# Editing a minibinder against a Unionidae galectin

The target is a galectin from the freshwater mussel family Unionidae, and the sequence used here may be a single domain of the protein.

Target sequence: MASETSGGSLSQHLEIPFVRSVSLNENSKIIIKGRPLEGASRFNIWFQIGADPEPDNVAFAYDARFNYGSDKNVVVCSHRMGEGSCSEERNTYHFPFVQGHRFKIMILVNLDHYQIQVGSHVTKFYHRFAIQDVDTLRIDGNIELIDVKVMS

The binder is a helical minibinder of 82 residues.

Starting sequence: MKEEFLKYTKKILSTLQEGVAKGEDREKLKQEGLKKIKKGIKIYEKANKKDANIFQALLKTVKTVKDLMSALKLMIMTLEDN

Computed backbone of the complex, before any changes:
């Protein structure tokens, strides 16, 4: 039985890491609203194959890096295919995230690629796995998560 | 104003989808769709300049009719997000 206080308010309860089962098809839409923490180093969004916290297969990873290793203000898109291939695509122009400021990430699942929009910043990531193989959305890192909508 | 622009944008997308399905000239479809949506964005700018600027920037990346349809879908997502 969940405990209940009379007249109590619910706090925002989108915890990090955020993990949700998803089913994706062409024209599926994902909207993520958040705010990077002050001093944030990075945050990421993974479309996983399997719910493991350390998945062998990640169909799409969108990684916003403010200051991480040698990376400064760069979006890195990648995948993970077991121990095999991992290919990164980097975008340093018009980095759209500011620590402490709210953002909205919109992801459209097209037939042959994910299209990711943050304000006027657009990224394409061509599918390395079938769309329907993705079953898990994970969001992690130095972020306050405000809302996540998945529309299939 | 937002609801009217949303409906207008959906109609443009539907017209493009139907035209592509019928095998119509893709470049002609793209140019006609761009003309219509640019007019709609200019009118909508009066209601929401920030979104209008974002939509204009999004259209600058359009090279094909498929690019335009993807852009319209993203605009619809923006307009439908409460």
């Amino acid at each position: 039985m969940a405990s209940e206080t009379s007249g109590g308010s619910l706090s925002q309860h989108l915890e990090i890491p955020f993990v949700r089962s998803v089913s994706l098809n062409e024209n599926s839409k994902i909207i993520i609203k958040g705010r990077p923490l002050e001093g944030a180093s990075r945050f990421n969004i993974w479309f996983q194959i399997g719910a493991d916290p350390e998945p062998d297969n990640v169909a799409f990873a969108y990684d916003a890096r403010f200051n991480y290793g040698s990376d400064k203000n760069v979006v890195v898109c990648s995948h993970r295919m077991g121990e095999g291939s991992c290919s990164e695509e980097r975008n340093t122009y018009h980095f759209p995230f500011v620590q402490g400021h709210r953002f909205k990430i919109m992801i459209l699942v097209n037939l042959d690629h994910y299209q990711i929009q943050v304000g006027s910043h657009v990224t394409k990531f061509y599918h390395r796995f079938a769309i329907q193989d993705v079953d898990t959305l994970r969001i992690d890192g130095n972020i306050e998560l405000i809302d996540v909508k998945v529309m299939s | 104003m937002k609801e009217e622009f949303l409906k207008y944008t959906k109609k443009i997308l539907s017209t493009l989808q139907e035209g592509v399905a019928k095998g119509e000239d893709r470049e002609k479809l793209k140019q006609e769709g761009l003309k219509k949506i640019k007019k709609g964005i200019k009118i909508y700018e009066k209601a929401n300049k920030k979104d209008a600027n974002i939509f204009q920037a999004l259209l600058k990346t359009v090279k094909t009719v498929k690019d335009l349809m993807s852009a319209l879908k993203l605009m619809i997502m923006t307009l439908e997000d409460n």

The site lies mostly on the target's β-strands. Hydrophobic I31, M106 and L108 sit among polar N27, N110, Q115 and Q117 and the lysines K29, K33, K104, K124 and K149. The site also takes in V122 and a loop at G119 and S120.

The starting binder meets this surface mainly through helix 4, with further contacts from helix 3 and from D81 in its C-terminal loop. Nothing here is measured, as both the structures and the effect of each edit are computed. Each round edits the best design so far, called the reference, and is compared with it.

## Round 1: L74S

In this binder, L74S is predicted to reduce binding sharply. Binder L74, on helix 4, rests against target L108, Q115 and Q117. With serine there, the binder has no reliable placement on the target. Serine is short and polar, so it probably cannot cover the surface that leucine buries. The starting design remains the reference.

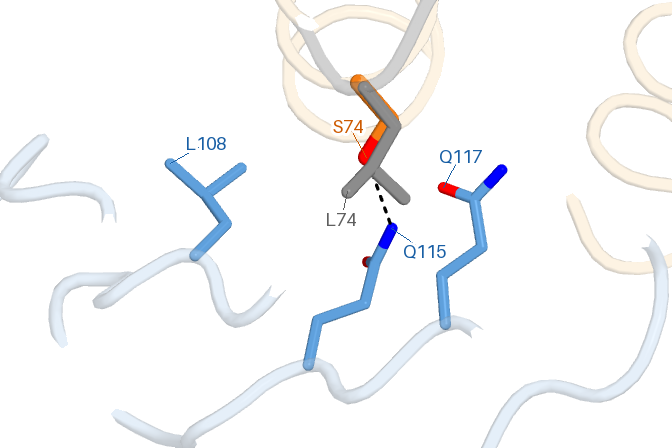
L74S beside target L108, Q115 and Q117, with the old side chain in gray, the new one in orange and target residues in blue. These views use one predicted model apiece and draw its polar contacts as dashes; only those that persist from model to model count as bonds in the text.

## Round 2: T78V

In terms of predicted binding, T78V is a large step backward from the reference. Binder T78, late in helix 4, lies against target M106, while the valine variant yields no trustworthy bound structure. Valine has nearly the shape of threonine but carries a methyl in place of the hydroxyl, which suggests that polarity matters here. The edit is dropped.

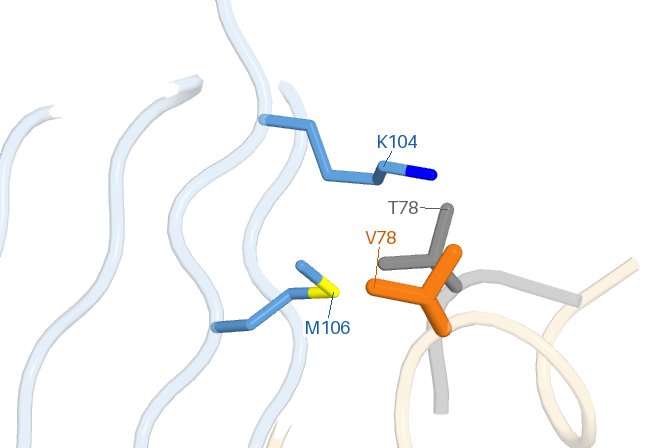
T78V shown with target K104 and M106.

## Round 3: A71I

With A71I, affinity for the target is expected to increase. Binder A71, on helix 4, makes no lasting target contact, whereas isoleucine just reaches target Q115 and V122. Elsewhere, binder L58 gains packing against target S120, while binder I54 and T78 ease away from target G119 and M106, respectively.

The new direct contact is light, so the larger hydrophobic side chain may help by adjusting how helices 3 and 4 sit on the strands. A71I is carried forward in the new reference.

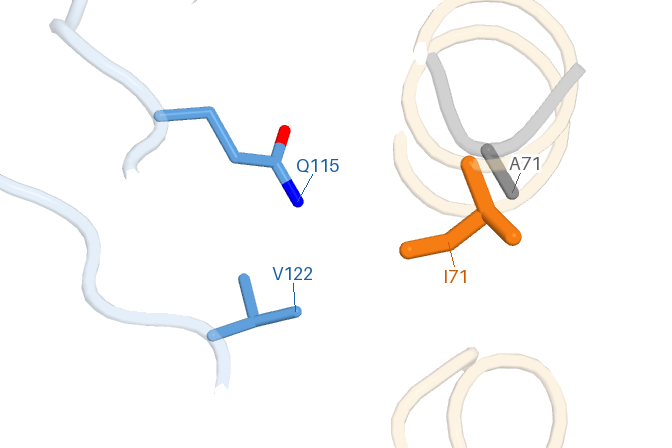
A71I shown with target Q115 and V122.

## Round 4: L74F/T78E

Put simply, L74F/T78E is predicted to make this binder hold the target much less tightly. In the reference, binder L74 lies against target Q115 and Q117, and binder T78 only grazes target M106 and Q117. In the variant, F74 contacts M106 and Q117, and E78 forms a salt bridge with target K104.

The aromatic ring may fit poorly where leucine sat, but this round alone cannot separate the two edits. Neither is kept.

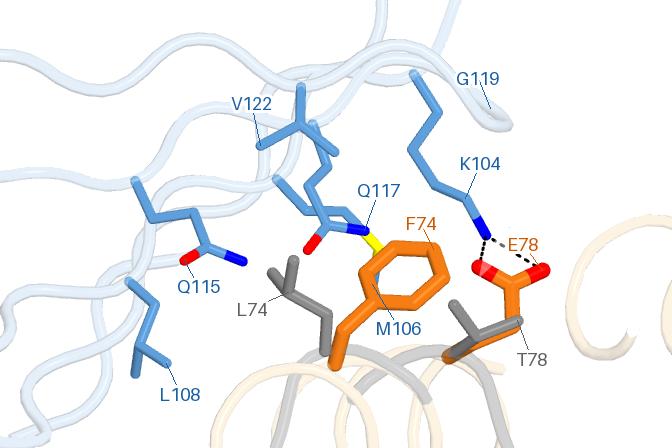
L74F/T78E among target residues including K104, M106, Q115 and Q117.

## Round 5: L74R/E80K

After L74R/E80K, the computed affinity is far lower. Both positions are on helix 4, where L74 covers target Q115 and Q117 and E80 brushes target K29. The variant cannot be placed with confidence, so its contacts are unknown.

Arginine puts a charge into a packed position, and both edits make the binder more positive against a lysine-rich surface. Either could contribute, and the reference is unchanged.

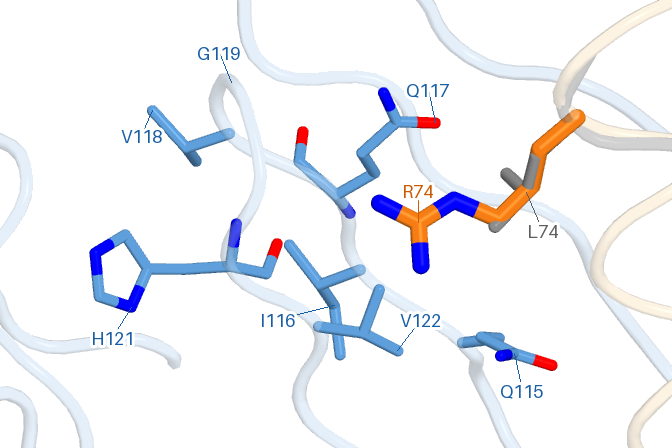
L74R laid onto the reference pose, with target residues including Q115, Q117 and V122.

## Round 6: S70P/D81Q

The predicted consequence of S70P/D81Q is greatly weakened binding. Binder S70, on helix 4, hydrogen-bonds to target N110 and Q115. Binder D81 sits against target I31 and forms salt bridges with K33, K104 and K149. No dependable complex emerges for the variant.

Proline removes the hydroxyl and tends to disrupt a helix, while glutamine removes the charge that complements the lysines. Both are plausible causes, and the pair is set aside.

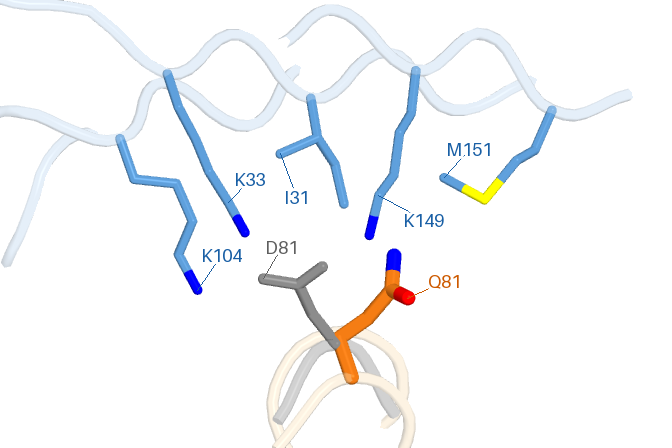
D81Q laid onto the reference pose, with target I31, K33, K104, K149 and M151.

## Round 7: T78E

In this binder, T78E does not appreciably alter predicted binding. Threonine's faint contact with target M106 and Q117 gives way to a salt bridge with target K104. The cost of taking water away from the charged groups may offset their attraction.

Since T78E is tolerated alone, the loss in round 4 probably comes from L74F or from the combination. The reference keeps T78.

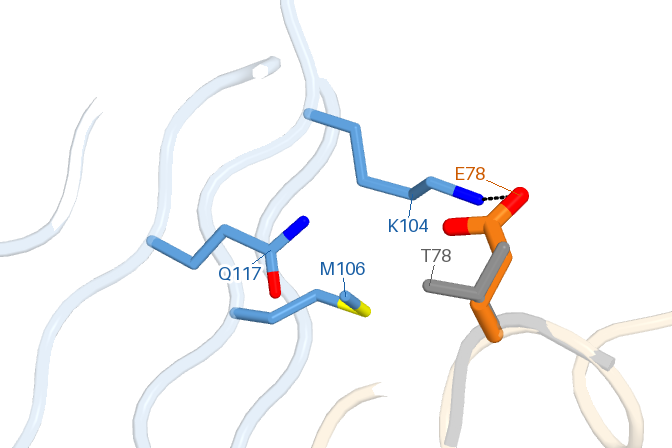
T78E shown with target K104, M106 and Q117.

## Round 8: T78Y

In terms of modelled binding, T78Y falls far behind the reference. Tyrosine presses against target K104 and M106, where threonine only skims M106 and Q117. The added contact does not explain the loss. One possibility is that a bulky, rigid ring is harder to accommodate at this end of helix 4 than a flexible glutamate. The edit is dropped.

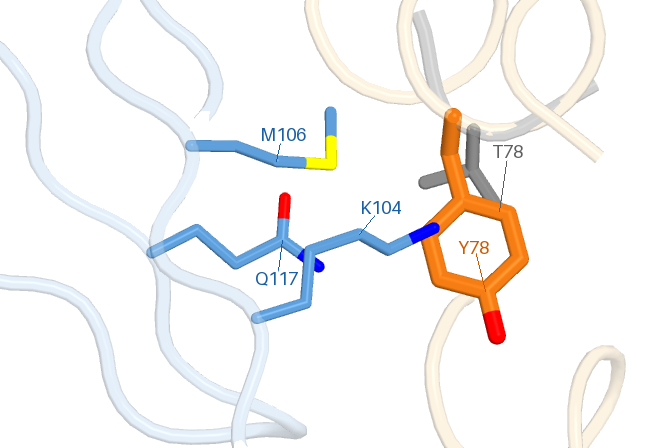
T78Y shown with target K104, M106 and Q117.

## Round 9: K73E/N82Q

With K73E/N82Q, affinity is expected to decrease steeply. Binder K73, on helix 4, hydrogen-bonds to target N27 and lies along L108. Binder N82, the terminal residue, has only a glancing contact with target K104. The variant's position on the target is uncertain.

Glutamate lacks both lysine's long hydrocarbon stem and its hydrogen-bond donor, whereas N82Q is conservative. That makes K73E the likelier cause on chemical grounds, though it is not tested alone. Neither edit is kept.

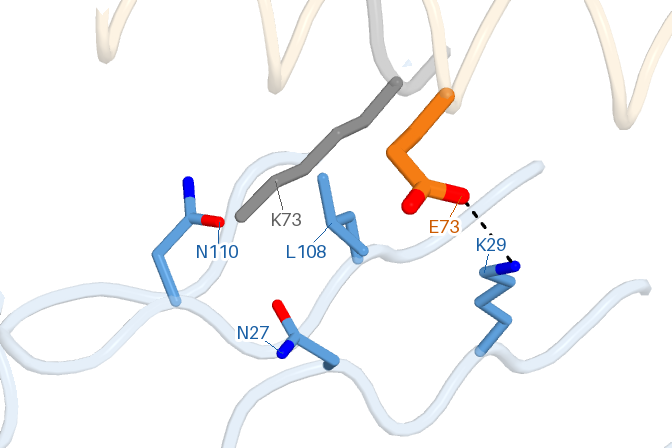
K73E shown with target N27, K29, L108 and N110.

## Round 10: L74T/T78W

Put simply, L74T/T78W makes the modelled binder stick far less tightly. The reference has binder L74 against target Q115 and Q117, with binder T78 just reaching target M106 and Q117. The variant gives no credible bound arrangement.

A small polar residue at 74 recalls L74S, and a large aromatic at 78 recalls T78Y, so either edit might be enough to cause the loss. The reference stands.

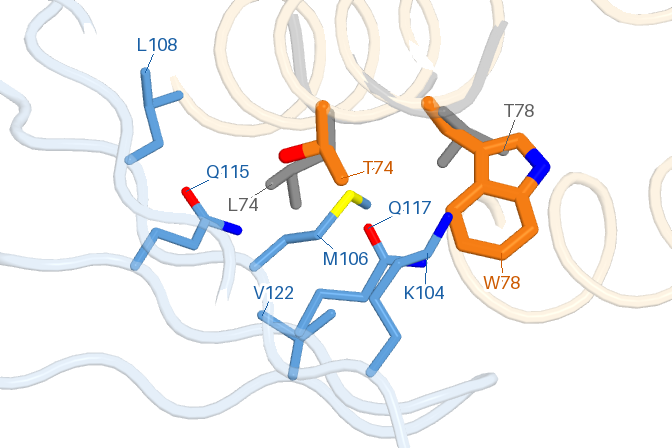
L74T/T78W laid onto the reference pose, with target residues including K104, M106, Q115 and Q117.

## Round 11: K66D

After K66D, the predicted affinity is higher. Binder K66, early in helix 4, forms a salt bridge with target D112, while aspartate makes no persistent target contact.

The contacts do not account for the gain. Aspartate may suit the N-terminal end of the helix, or a more negative binder may better complement the site's lysines. K66D joins A71I in the reference.

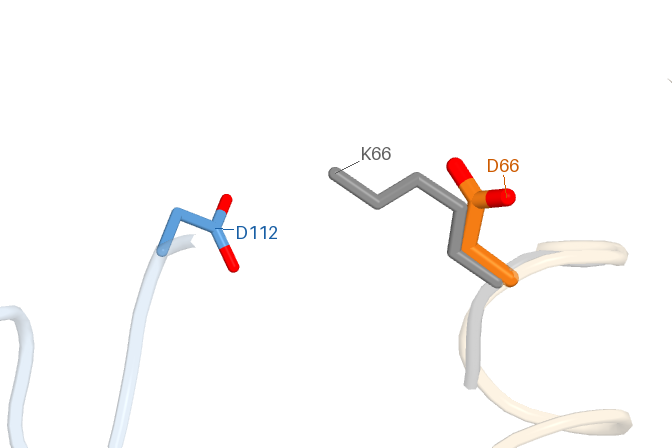
K66D shown with target D112.

## Round 12: T78Q

The computed consequence of T78Q is roughly preserved binding. Glutamine settles against target M106, which threonine only grazes, but the closer contact brings no clear benefit. Together with T78E, this suggests that the position accepts flexible polar side chains more readily than valine or an aromatic ring. The reference retains T78.

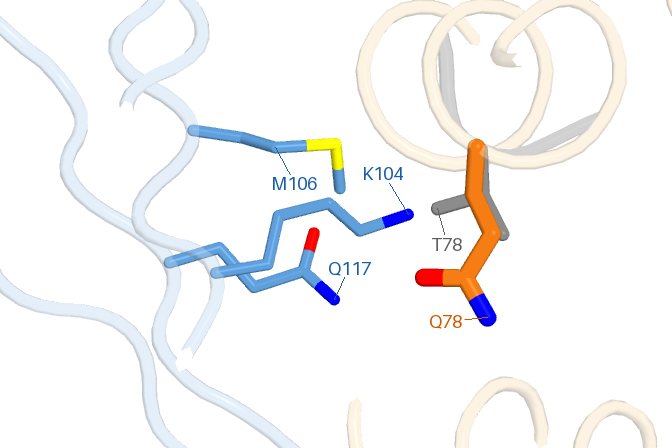
T78Q shown with target K104, M106 and Q117.

## Round 13: I54Y

In this binder, I54Y is predicted to reduce binding severely. Binder I54, on helix 3, lightly touches target Q117 and the loop residues G119 and S120. With tyrosine, no reliable binding mode is found. The longer ring may crowd that loop or disturb the binder's own helix packing. I54 stays.

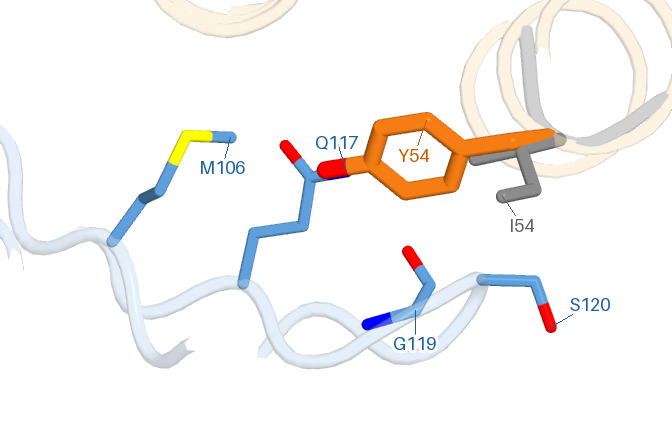
I54Y laid onto the reference pose, with target M106, Q117, G119 and S120.

## Round 14: I71L

In terms of predicted binding, I71L is a major step back from the reference. Binder I71 brushes target Q115 and V122, whereas leucine reaches only Q115. Binder I54 regains its packing against target G119, but binder S70 loses its hydrogen bond to target Q115.

The two side chains are equal in size and differ in where they branch. Isoleucine's shape therefore seems to matter, perhaps by holding helix 4 where S70 can make that bond. I71 is retained.

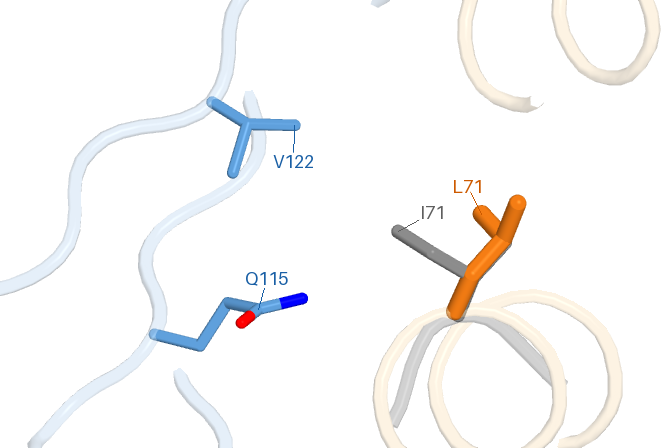
I71L shown with target Q115 and V122.

## Round 15: E80R

With E80R, affinity is expected to fall a long way. Neither glutamate nor arginine at this helix 4 position holds a steady contact with the target, so direct contacts offer no explanation. Target K29 is nearby, and reversing the charge may turn a longer-range attraction into repulsion. That would also fit round 5, which includes E80K. The edit is dropped.

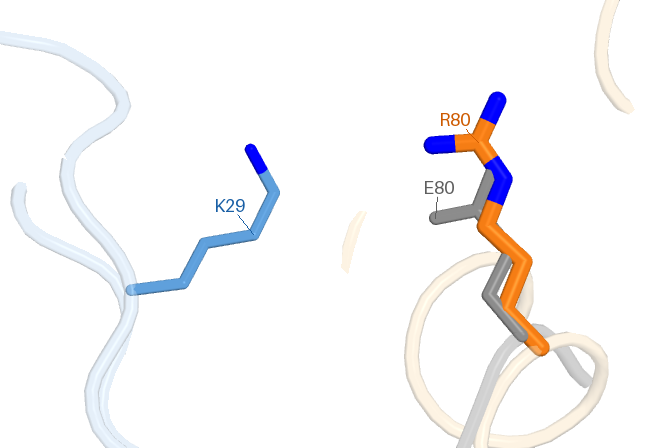
E80R shown with target K29.

## Round 16: K7S/K11E

Put simply, K7S/K11E is predicted to make this binder stick more tightly. Both positions are on helix 1, and neither has a lasting target contact before or after the change.

The pair makes the binder's net charge more negative, as K66D does, which may suit the lysine-rich site. An effect on the binder's own fold is also possible, and neither edit can be credited alone. Both enter the reference.

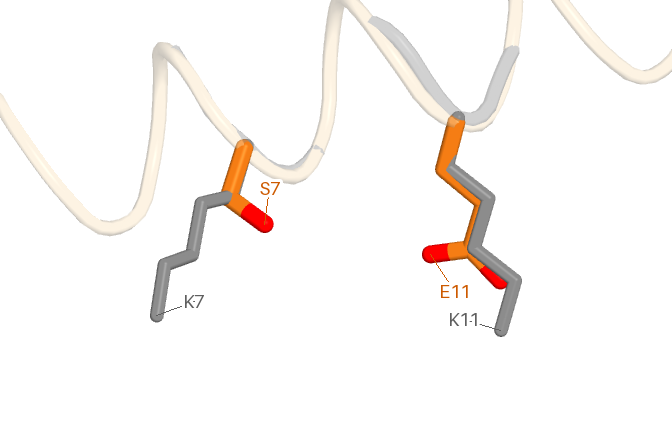
K7S/K11E on the binder, with no target residue close enough to be drawn.

## Round 17: L74N

After L74N, the modelled affinity is much lower. Binder L74 still rests on target Q115 and Q117 in the reference, and the asparagine variant has no convincing placement. Asparagine is close to leucine in size but polar, which suggests that the position needs hydrophobic character as well as fit, even against glutamines. L74 stays.

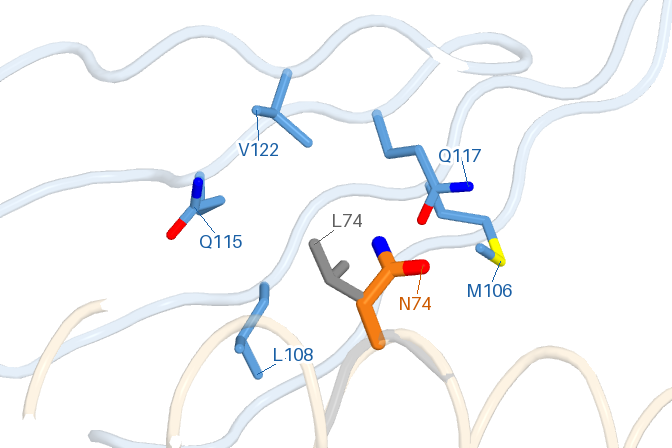
L74N laid onto the reference pose, with target M106, L108, Q115, Q117 and V122.

## K7S/K11E/K66D/A71I

The best design in the series carries K7S/K11E/K66D/A71I. It is predicted to bind far better than the start, and its interface is modelled with confidence.

Final sequence: MKEEFLSYTKEILSTLQEGVAKGEDREKLKQEGLKKIKKGIKIYEKANKKDANIFQALLKTVKTVDDLMSILKLMIMTLEDN

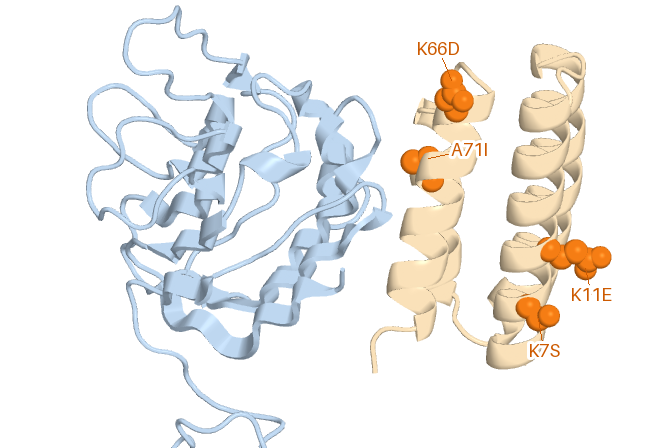
The whole final complex, with the target in pale blue, the binder in pale orange and the side chains that differ from the start as orange spheres.

## What this target wants from a binder

The predictions favor a helix laid against the target's strands, with a hydrophobic center and polar flanks. At the center, binder L74 covers target Q115 and Q117, and binder M77 lies against target K29 and M106. Leucine is preferred at 74 over every alternative tried, though only serine and asparagine are tested alone. At 71, isoleucine is favored over both alanine and leucine.

Around this center, the modelled interface uses a small hydroxyl at binder S70 for target N110 and Q115, and a long hydrogen-bond donor at binder K73 for target N27 and L108. Acidic residues meet the target's lysines at either end, D67 pairing with K124 and D81 with K33, K104 and K149. From helix 3, binder L58 rests on target Q117 and S120, and binder T61 on target V122. These roles, like that of M77, come from the computed structures and are not isolated by single edits.

The predictions disfavor tyrosine at binder position 54, and valine or tyrosine at 78, where threonine, glutamate and glutamine do about equally well. They also disfavor a positive charge at 80. Outside the center, they favor replacing lysine with aspartate at 66 and with serine and glutamate together at 7 and 11, which suggests a less positive binder that still keeps K73.